# A nanobody against a Bacteroidota NAD(P)-binding domain protein

The target is an NAD(P)-binding domain-containing protein from Bacteroidota; the sequence shown may be one domain of it.

Target sequence: MNITIFGGTGPAGLLVIEKALADGHRVVTYVRPSTSISIENSKLVIIRGELSDAGRIEEAVIGADAVISLIGPKKKSKQLDISIGYMNIIAAMKKTGTKRLITAVSSSYSDPNDSFQFMVSFGVVMLKVLAPGILKDIVTFGDLIRNSGLDWTMARVPMLKTKPAQGNIHIGYAGDGKFSFFELSRADLANFLLAQLDTNDYLYKAPAISK

The binder is a nanobody (VHH) of 126 residues. Both chains are numbered sequentially, without an antibody numbering scheme.

Starting design: QVQLQESGGGLVAAGGSLRLSCAASGNLDSSHIVGWYRQAPGKERELVASIFYDGGANYADSVKGRFTISRDNAKNTVYLAMASLKPEDTAVYYCAAFDVLDLLLGSIGSYPEEYWGQGTQVTVSS

Computed backbone of the complex, before any changes:
């Protein structure tokens, strides 16, 4: 398949790029102009630009069968920075006719199927106190994805760990008695995101996934 | 960018005391947790104590009541006061700093900020 990847230079994103290339896909990755990426592969195309550059984002999405995005706010992100990126990605996908959008988002983004889980609620309160602009960005772009009209899936993640893939991840919702706020390996996240290319099981769903 | 430097390690008799210091050369802010970890020969690195910016502290069960972590935000320094030392406390002690926001955000799109010192040896003789 032809896959466009956003947020590919982060730790989970690099694993997604590497596995997609190993599976024989052609990959376009969109990276910030100053970011280094050391992956060398004849099936990898690198396009450099900012999340605010709608034209460069459209160039990256043209001809894609699916878009995988791991963009997310950082401690020092500008207000609504990621939401602007998702607005431009969604607009590009609609214009070019690419419908499949696979994303990873913080478990601080709520879903109607969630039930109460203390550690998830505590995390949301801590974000509200420490970084309210980041929480607003997360809610804004989560809602943009949900209301996009695209064939979307949002993997909602707990704290991520750099570990080998462990398999047998839990896929569910907050408060289901099995979702763990404390751990998911980045390799297991990458495997889950790429698996969504071949299944409709989580179309229009935002499952919480964990160890 | 934060750099951490431990000091205060050494050789001490069982039942003795030591005070470790962790000096940070960058700005630690209210979103940073600082912790002391230790690694004995042939064992995995383990958390000993951690402290939030506001002074809230947590301790491993094996050191509760004997060790005290404290923080001087004006000097950008964290301390570990170790009392009633036992031979099993012998290890290399590491200072580490972590960003709570990175942990809460899952660090999806970036490498998490974690900073480690070089370590200081504590040896408790019987």
């Amino acid at each position: 398949m032809n896959i466009t990847i956003f947020g590919g230079t982060g730790p989970a994103g690099l694993l997604v790029i590497e596995k997609a290339l190993a599976d024989g896909h052609r990959v376009v990755t969109y990276v910030r102009p100053s970011t280094s990426i050391s992956i060398e592969n004849s099936k990898l195309v690198i396009i450099r630009g900012e999340l605010s550059d709608a034209g460069r984002i459209e160039e990256a999405v043209i001809g894609a069968d699916a878009v995988i995005s791991l963009i997310g706010p950082k401690k020092k992100s500008k207000q609504l920075d990621i939401s602007i990126g998702y607005m431009n990605i969604i607009a590009a996908m609609k214009k070019t006719g690419t419908k499949r959008l696979i994303t990873a988002v913080s478990s601080s983004y709520s879903d109607p199927n969630d039930s109460f889980q203390f550690m998830v609620s505590f995390g949301v309160v801590m974000l509200k106190v420490l970084a309210p602009g980041i929480l607003k960005d997360i809610v804004t772009f989560g809602d943009l994805i949900r209301n996009s009209g695209l064939d979307w899936t949002m993997a909602r993640v707990p704290m991520l760990k750099t570990k080998p893939a462990q398999g047998n991840i839990h896929i569910g919702y907050a408060g289901d008695g099995k979702f763990s706020f404390f751990e998911l390996s980045r390799a297991d996240l990458a495997n889950f995101l790429l698996a969504q290319l071949d299944t409709n099981d989580y179309l229009y769903k935002a499952p919480a996934i964990s160890k | 960018q934060v750099q951490l430097q431990e000091s205060g390690g050494g050789l001490v008799a069982a039942g003795g005391s030591l005070r470790l210091s962790c000096a940070a050369s960058g700005n630690l802010d209210s979103s940073h947790i600082v912790g002391w970890y230790r690694q004995a020969p042939g064992k995995e690195r383990e958390l000993v104590a951690s402290i939030f910016y506001d002074g809230g502290a947590n301790y491993a069960d094996s050191v509760k009541g004997r060790f005290t972590i404290s923080r001087d935000n004006a000097k950008n320094t964290v301390y570990l006061a170790m009392a009633s030392l036992k031979p099993e406390d012998t290890a290399v002690y590491y200072c580490a700093a972590f960003d709570v926001l990175d942990l809460l955000l899952g660090s999806i799109g970036s490498y998490p900020e974690e900073y480690w010192g070089q370590g200081t040896q504590v040896t408790v003789s019987s």

The site on the target includes a largely nonpolar helical stretch from F118 to L130, strand residues A104 to S106 and V157, and loops bearing K75, M159 to K161, F181 and F182. P11 and R186 also border it.

All structures and binding effects here come from computation, and none has been measured. Each mutant is made from the working design, the best so far, and compared with it. Changes are always in the binder.

## The CDRs around target M119, L130 and F182

The first mutant is N58D, in CDR2. The starting design has no reliable pose, so N58 has no contacts to describe. Computed binding goes up sharply, and the mutant becomes the working design. The nanobody now settles into place with D58 against target M119. A contact with methionine does not explain the benefit of a negative charge, so the effect may be indirect.

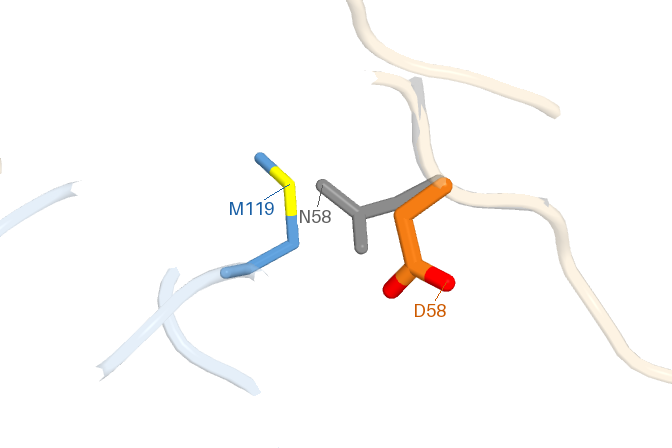
N58D beside target M119, with the earlier binder overlaid on the new pose, the old side chain gray, the new one orange and target residues blue. Only one of the repeated predictions is pictured each time, with dashes for its possible hydrogen bonds; a bond that most other predictions lack is treated as absent in the text.

V100I+L103N alters two CDR3 residues. V100 grazes target L130, while L103 rests against target M159, F181 and F182. The pair is predicted to weaken binding greatly and is dropped. No dependable pose remains. Putting a polar amide among three nonpolar side chains is a plausible cause, but the extra bulk of I100 may also contribute.

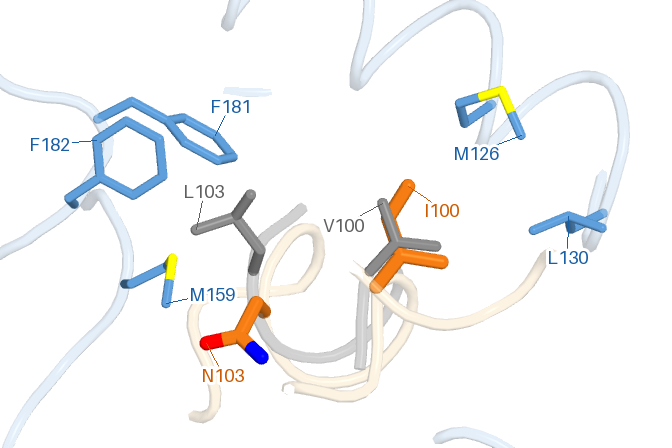
V100I+L103N with target M126, L130, M159, F181 and F182.

S31Q lengthens a CDR1 residue that has no lasting contact with the target. This mutant ranks higher, and Q31 joins the working design. The glutamine just reaches target L130, and binder S107 gains a hydrogen bond to the backbone of target L160. Binder D99 and L104 stop packing against target K75 and M126, respectively. So light a touch at L130 suggests that the gain may come partly from a shift in CDR3.

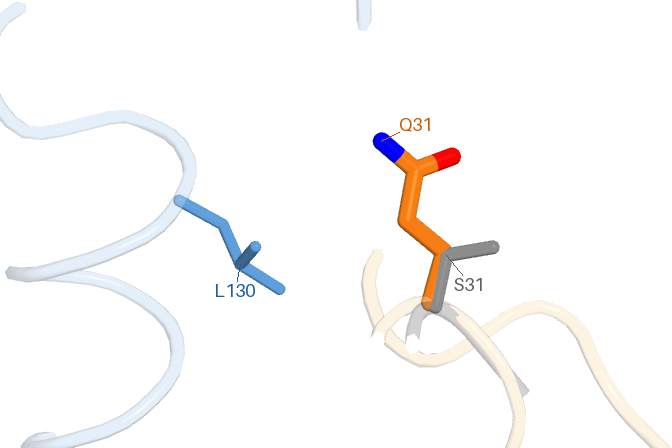
S31Q beside target L130.

## The helix face and the P11 edge

F52L+S107G combines changes in CDR2 and CDR3. The F52 ring lies across target M119, F122, G123 and M126. S107 hydrogen-bonds to the backbone of target L160 and, through its own backbone, to target R186. Computed binding goes down steeply, so neither change is kept. The pose becomes uncertain. Leucine probably covers the helix less well, and glycine removes a hydroxyl while loosening the loop, but the two effects cannot be separated.

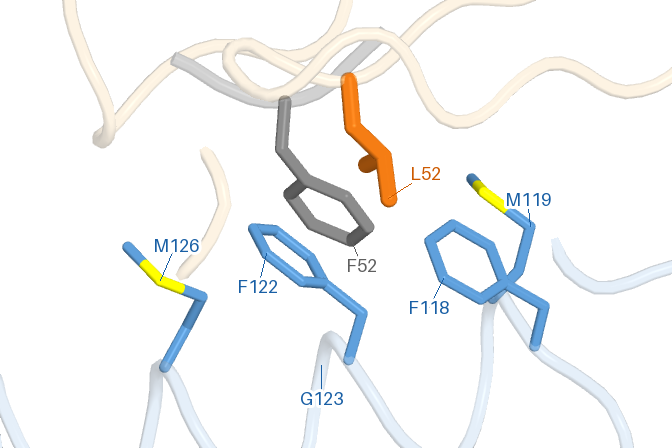
F52L with target F118, M119, F122, G123 and M126.

F52M+Y111W replaces the same ring and enlarges Y111, a CDR3 residue that sits against target P11. This pair ranks far lower and is set aside. Again the nanobody cannot be placed reliably. Both mutants lacking a ring at position 52 lose the pose, which suggests that the helix favors a flat aromatic partner, although the bulky tryptophan could be responsible here.

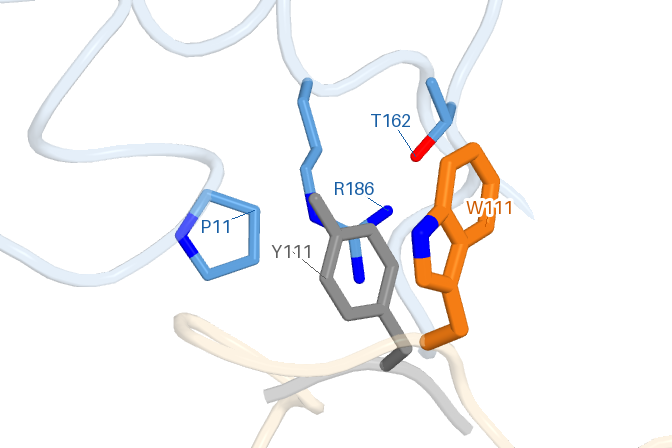
Y111W with target P11, T162 and R186, the mutant overlaid on the earlier design's pose.

Y111I changes the tyrosine at target P11 on its own. Computed binding stays about level, and the working design retains Y111. Isoleucine also packs against P11, so an aromatic ring and a hydroxyl both appear dispensable for this contact.

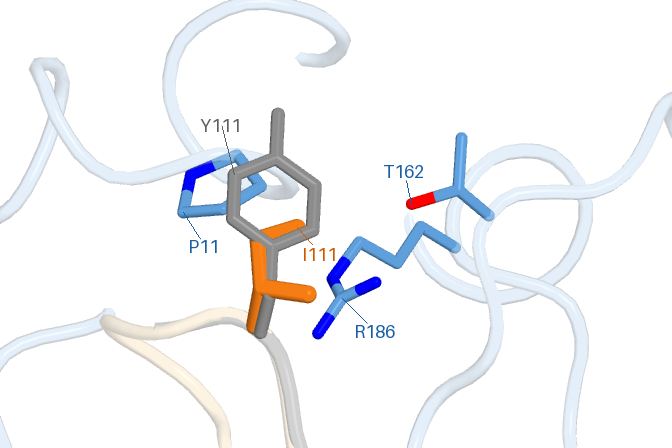
Y111I with target P11, T162 and R186.

F52Y adds a hydroxyl to the ring lying on target M119, F122, G123 and M126. It is predicted to impair binding, and F52 stays. Tyrosine keeps all four contacts and adds hydrogen bonds to the backbone of M119 and G123. However, binder F98 leaves target F182, and binder S107 loses its bond to target L160. The hydroxyl may nudge the nanobody out of position, at a cost that the new bonds do not repay.

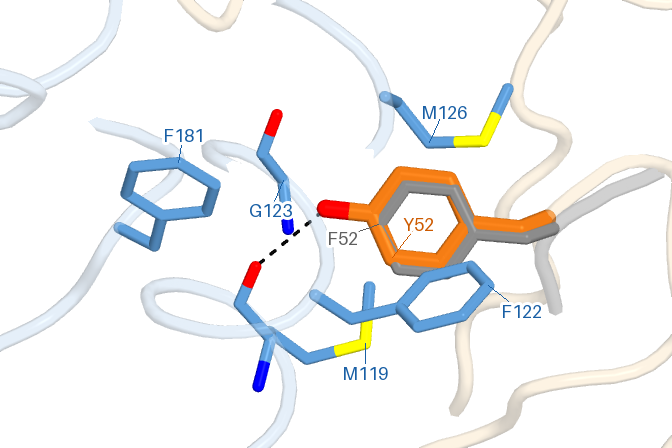
F52Y with target M119, F122, G123, M126 and F181.

## Around target K75, the strands and K161

S30I+D99L makes two polar residues nonpolar. S30, in CDR1, brushes target M126 and L130, and D99, in CDR3, forms a salt bridge with target K75. The pair is predicted to strengthen binding, and both changes enter the working design. I30 packs against M126, and L99 lies against K75, whose long hydrocarbon stem can suit a leucine.

Elsewhere, framework residue E44 gains a hydrogen bond to target Q166, and binder D102 and L104 pick up target M159 and S108, respectively. The bond from binder S107 to target L160 disappears. Added nonpolar packing may outweigh the lost salt bridge, though neither change can be credited alone.

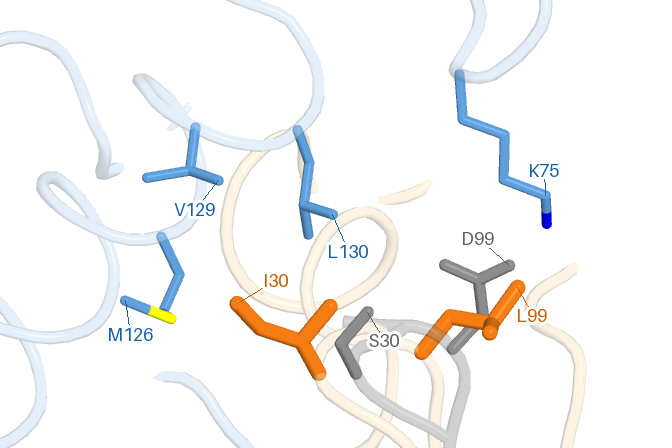
S30I+D99L with target K75, M126, V129 and L130.

I108F+Y111K changes two CDR3 residues. I108 nestles among target L70, A104, V105, V157 and L160, and Y111 now touches both P11 and R186 of the target. The mutant ranks much lower and is not carried forward. F108 no longer meets L70 or L160, K111 only grazes target K75, and binder L99 and D102 stop packing on that lysine. The ring may fit the pocket poorly, or the new positive charge may be unwelcome near R186.

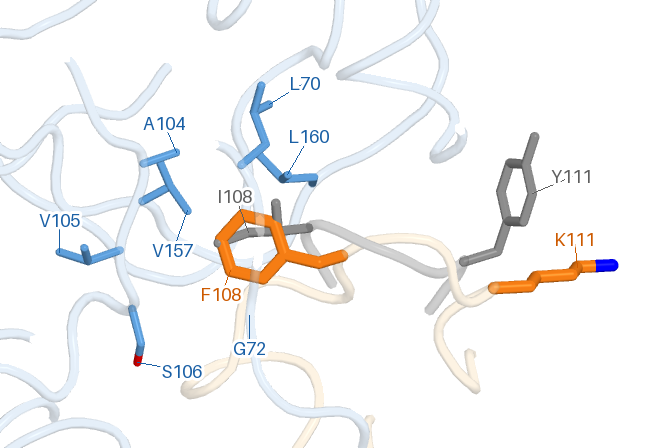
I108F+Y111K with target L70, G72, A104, V105, S106, V157 and L160.

E114Q neutralizes a CDR3 glutamate that packs against target K161 and forms a salt bridge with it. Computed binding goes down by a wide margin, leaving E114 in place. Glutamine makes no stable contact with the target. Since the two side chains are nearly the same size, the charge is very likely what matters.

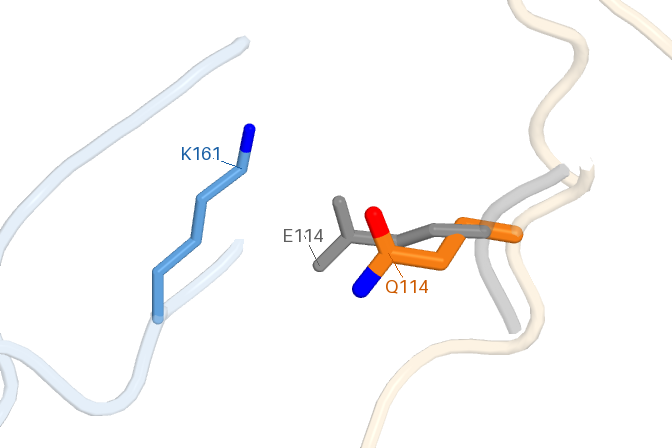
E114Q beside target K161.

## The F182 patch and its neighbors

F98V shrinks a CDR3 residue that spans target M159 and F182. The change is predicted to weaken binding and is discarded. Valine still touches M159 but falls short of F182. The contacts of binder E44 with target Q166 and binder D102 with target M159 also go. The larger ring seems necessary to bridge the patch.

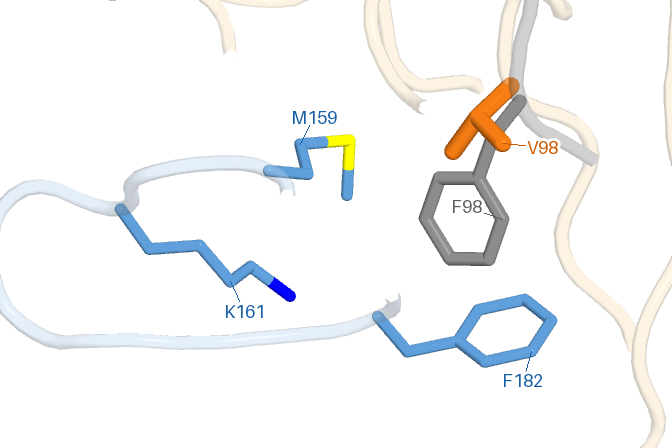
F98V with target M159, K161 and F182.

S50L enlarges a CDR2 residue that sits against target F182. Computed binding goes down heavily, so the working design keeps serine. Leucine touches both M119 and F182 of the target, but binder I33 loses F182 and binder D102 loses target M159. Binder L104 also shifts, gaining target M126 and trading its packing on target S108 for a backbone hydrogen bond. There is probably too little room for leucine, even beside a nonpolar surface.

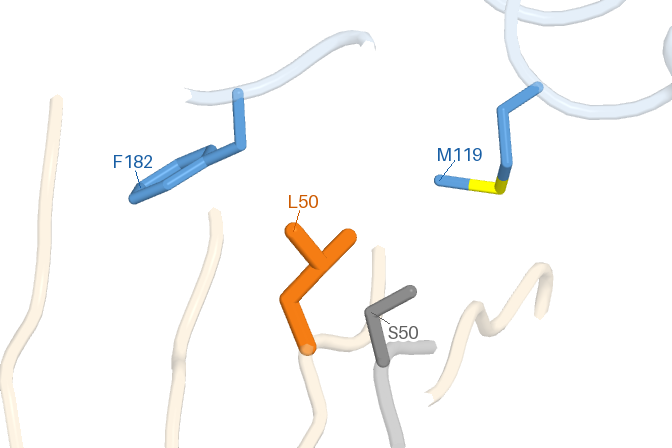
S50L with target M119 and F182.

## CDR3 and CDR1 along the target's loops and helix

G106I+Y111E changes a CDR3 glycine whose backbone hydrogen-bonds to the backbone of target L160, along with the tyrosine on target P11 and R186. The pair is predicted to impair binding severely and is left out. I106 loses the backbone bond and only skims target P73. E111 leaves P11, forms a salt bridge with R186, and packs against and hydrogen-bonds to target T162. Binder L99, L101 and D102 all stop packing on target K75. A branched residue may distort the loop where glycine fits, although the glutamate could share the blame.

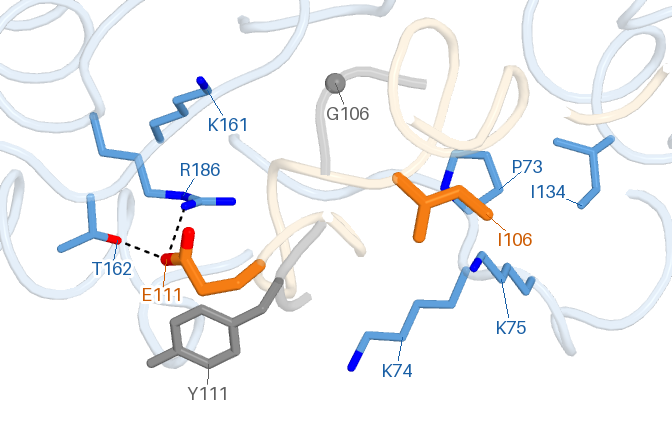
G106I+Y111E with target P73, K74, K75, I134, K161, T162 and R186, the earlier binder overlaid on the new pose.

V100S puts a small polar residue in place of the valine, which now packs against target L130. It ranks far lower, and V100 remains. Serine hardly reaches L130. Binder I30 picks up that residue and binder L104 gains contacts with target S108 and M126, but binder E44, F98 and D102 lose target Q166, F182 and M159, respectively. Valine's compact nonpolar shape probably helps seat the whole loop.

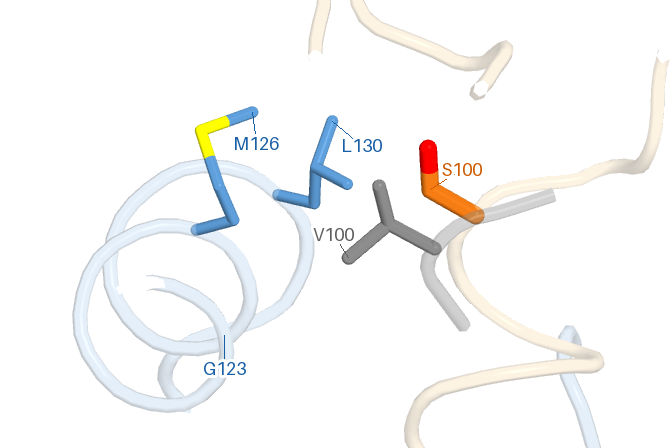
V100S with target G123, M126 and L130.

L103I+G109R reshapes the leucine on target M159, F181 and F182 and replaces a glycine that lightly touches target G10 and P11. Computed binding goes down a long way, and neither change is adopted. I103 keeps all three partners. R109 hydrogen-bonds to the backbone of target G7 and packs against G7, I71, G72 and K74, which brings two positive charges close together. Binder D102 loses target M159, and binder L104 loses target S108 and V124. Crowding and repulsion from the arginine are likely causes, but an effect of I103 cannot be excluded.

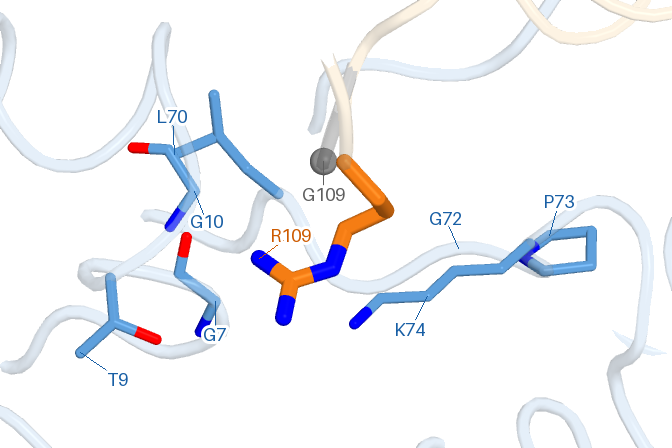
G109R with target G7, T9, G10, L70, G72, P73 and K74.

Q31R puts a charge on the CDR1 residue that just reaches target L130. The mutant ranks about the same, so Q31 is retained. Arginine touches L130 just as lightly, while binder E44 loses its hydrogen bond to target Q166. This peripheral position seems to accept a long polar side chain, charged or not.

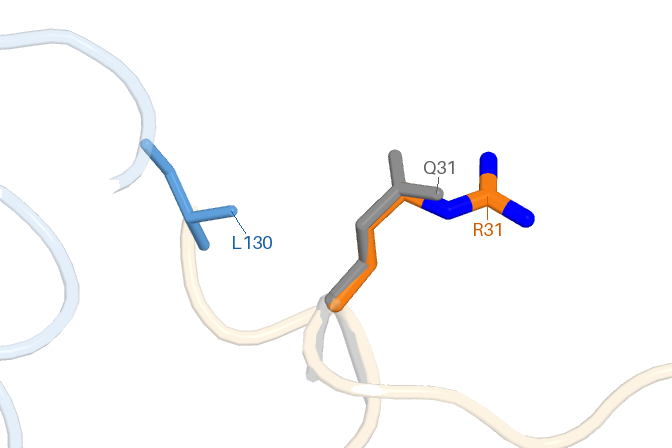
Q31R beside target L130.

## The interface as a whole

The best design carries S30I+S31Q+N58D+D99L. It ranks far higher than the starting design and has a confidently predicted interface.

Final design: QVQLQESGGGLVAAGGSLRLSCAASGNLDIQHIVGWYRQAPGKERELVASIFYDGGADYADSVKGRFTISRDNAKNTVYLAMASLKPEDTAVYYCAAFLVLDLLLGSIGSYPEEYWGQGTQVTVSS

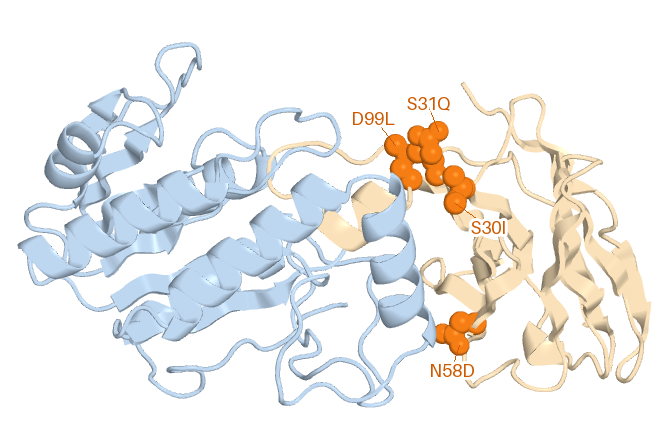
The whole final complex, with the target pale blue, the binder pale orange and side chains that differ from the start as orange spheres.

The predictions favor broad nonpolar coverage of the target's helix, with phenylalanine at binder position 52 over M119 to M126 and valine at 100 against L130. Target M159, F181 and F182 are covered by binder L103 and the ring of F98, with a small residue at 50 beside them. Binder I108 fills the pocket at the target's strands, and I30 and L99 are favored as a pair. Position 111 accepts tyrosine or isoleucine at target P11.

Among polar residues, the predictions favor a negative charge at binder position 114 opposite target K161, aspartate at 58, and a long side chain at 31. Binder D102 and E113 form salt bridges with target K75, though neither is tested by a change.

The changes to avoid are a hydroxyl on the ring at 52, bulk at 50, smaller residues at 98 or 100, and loss of the charge at 114. On the weaker evidence of paired changes, the predictions also favor keeping glycine at 106 and 109 and avoiding charge at 111. Extra hydrogen bonds or salt bridges bring no computed gain in the mutants where the surrounding packing is lost.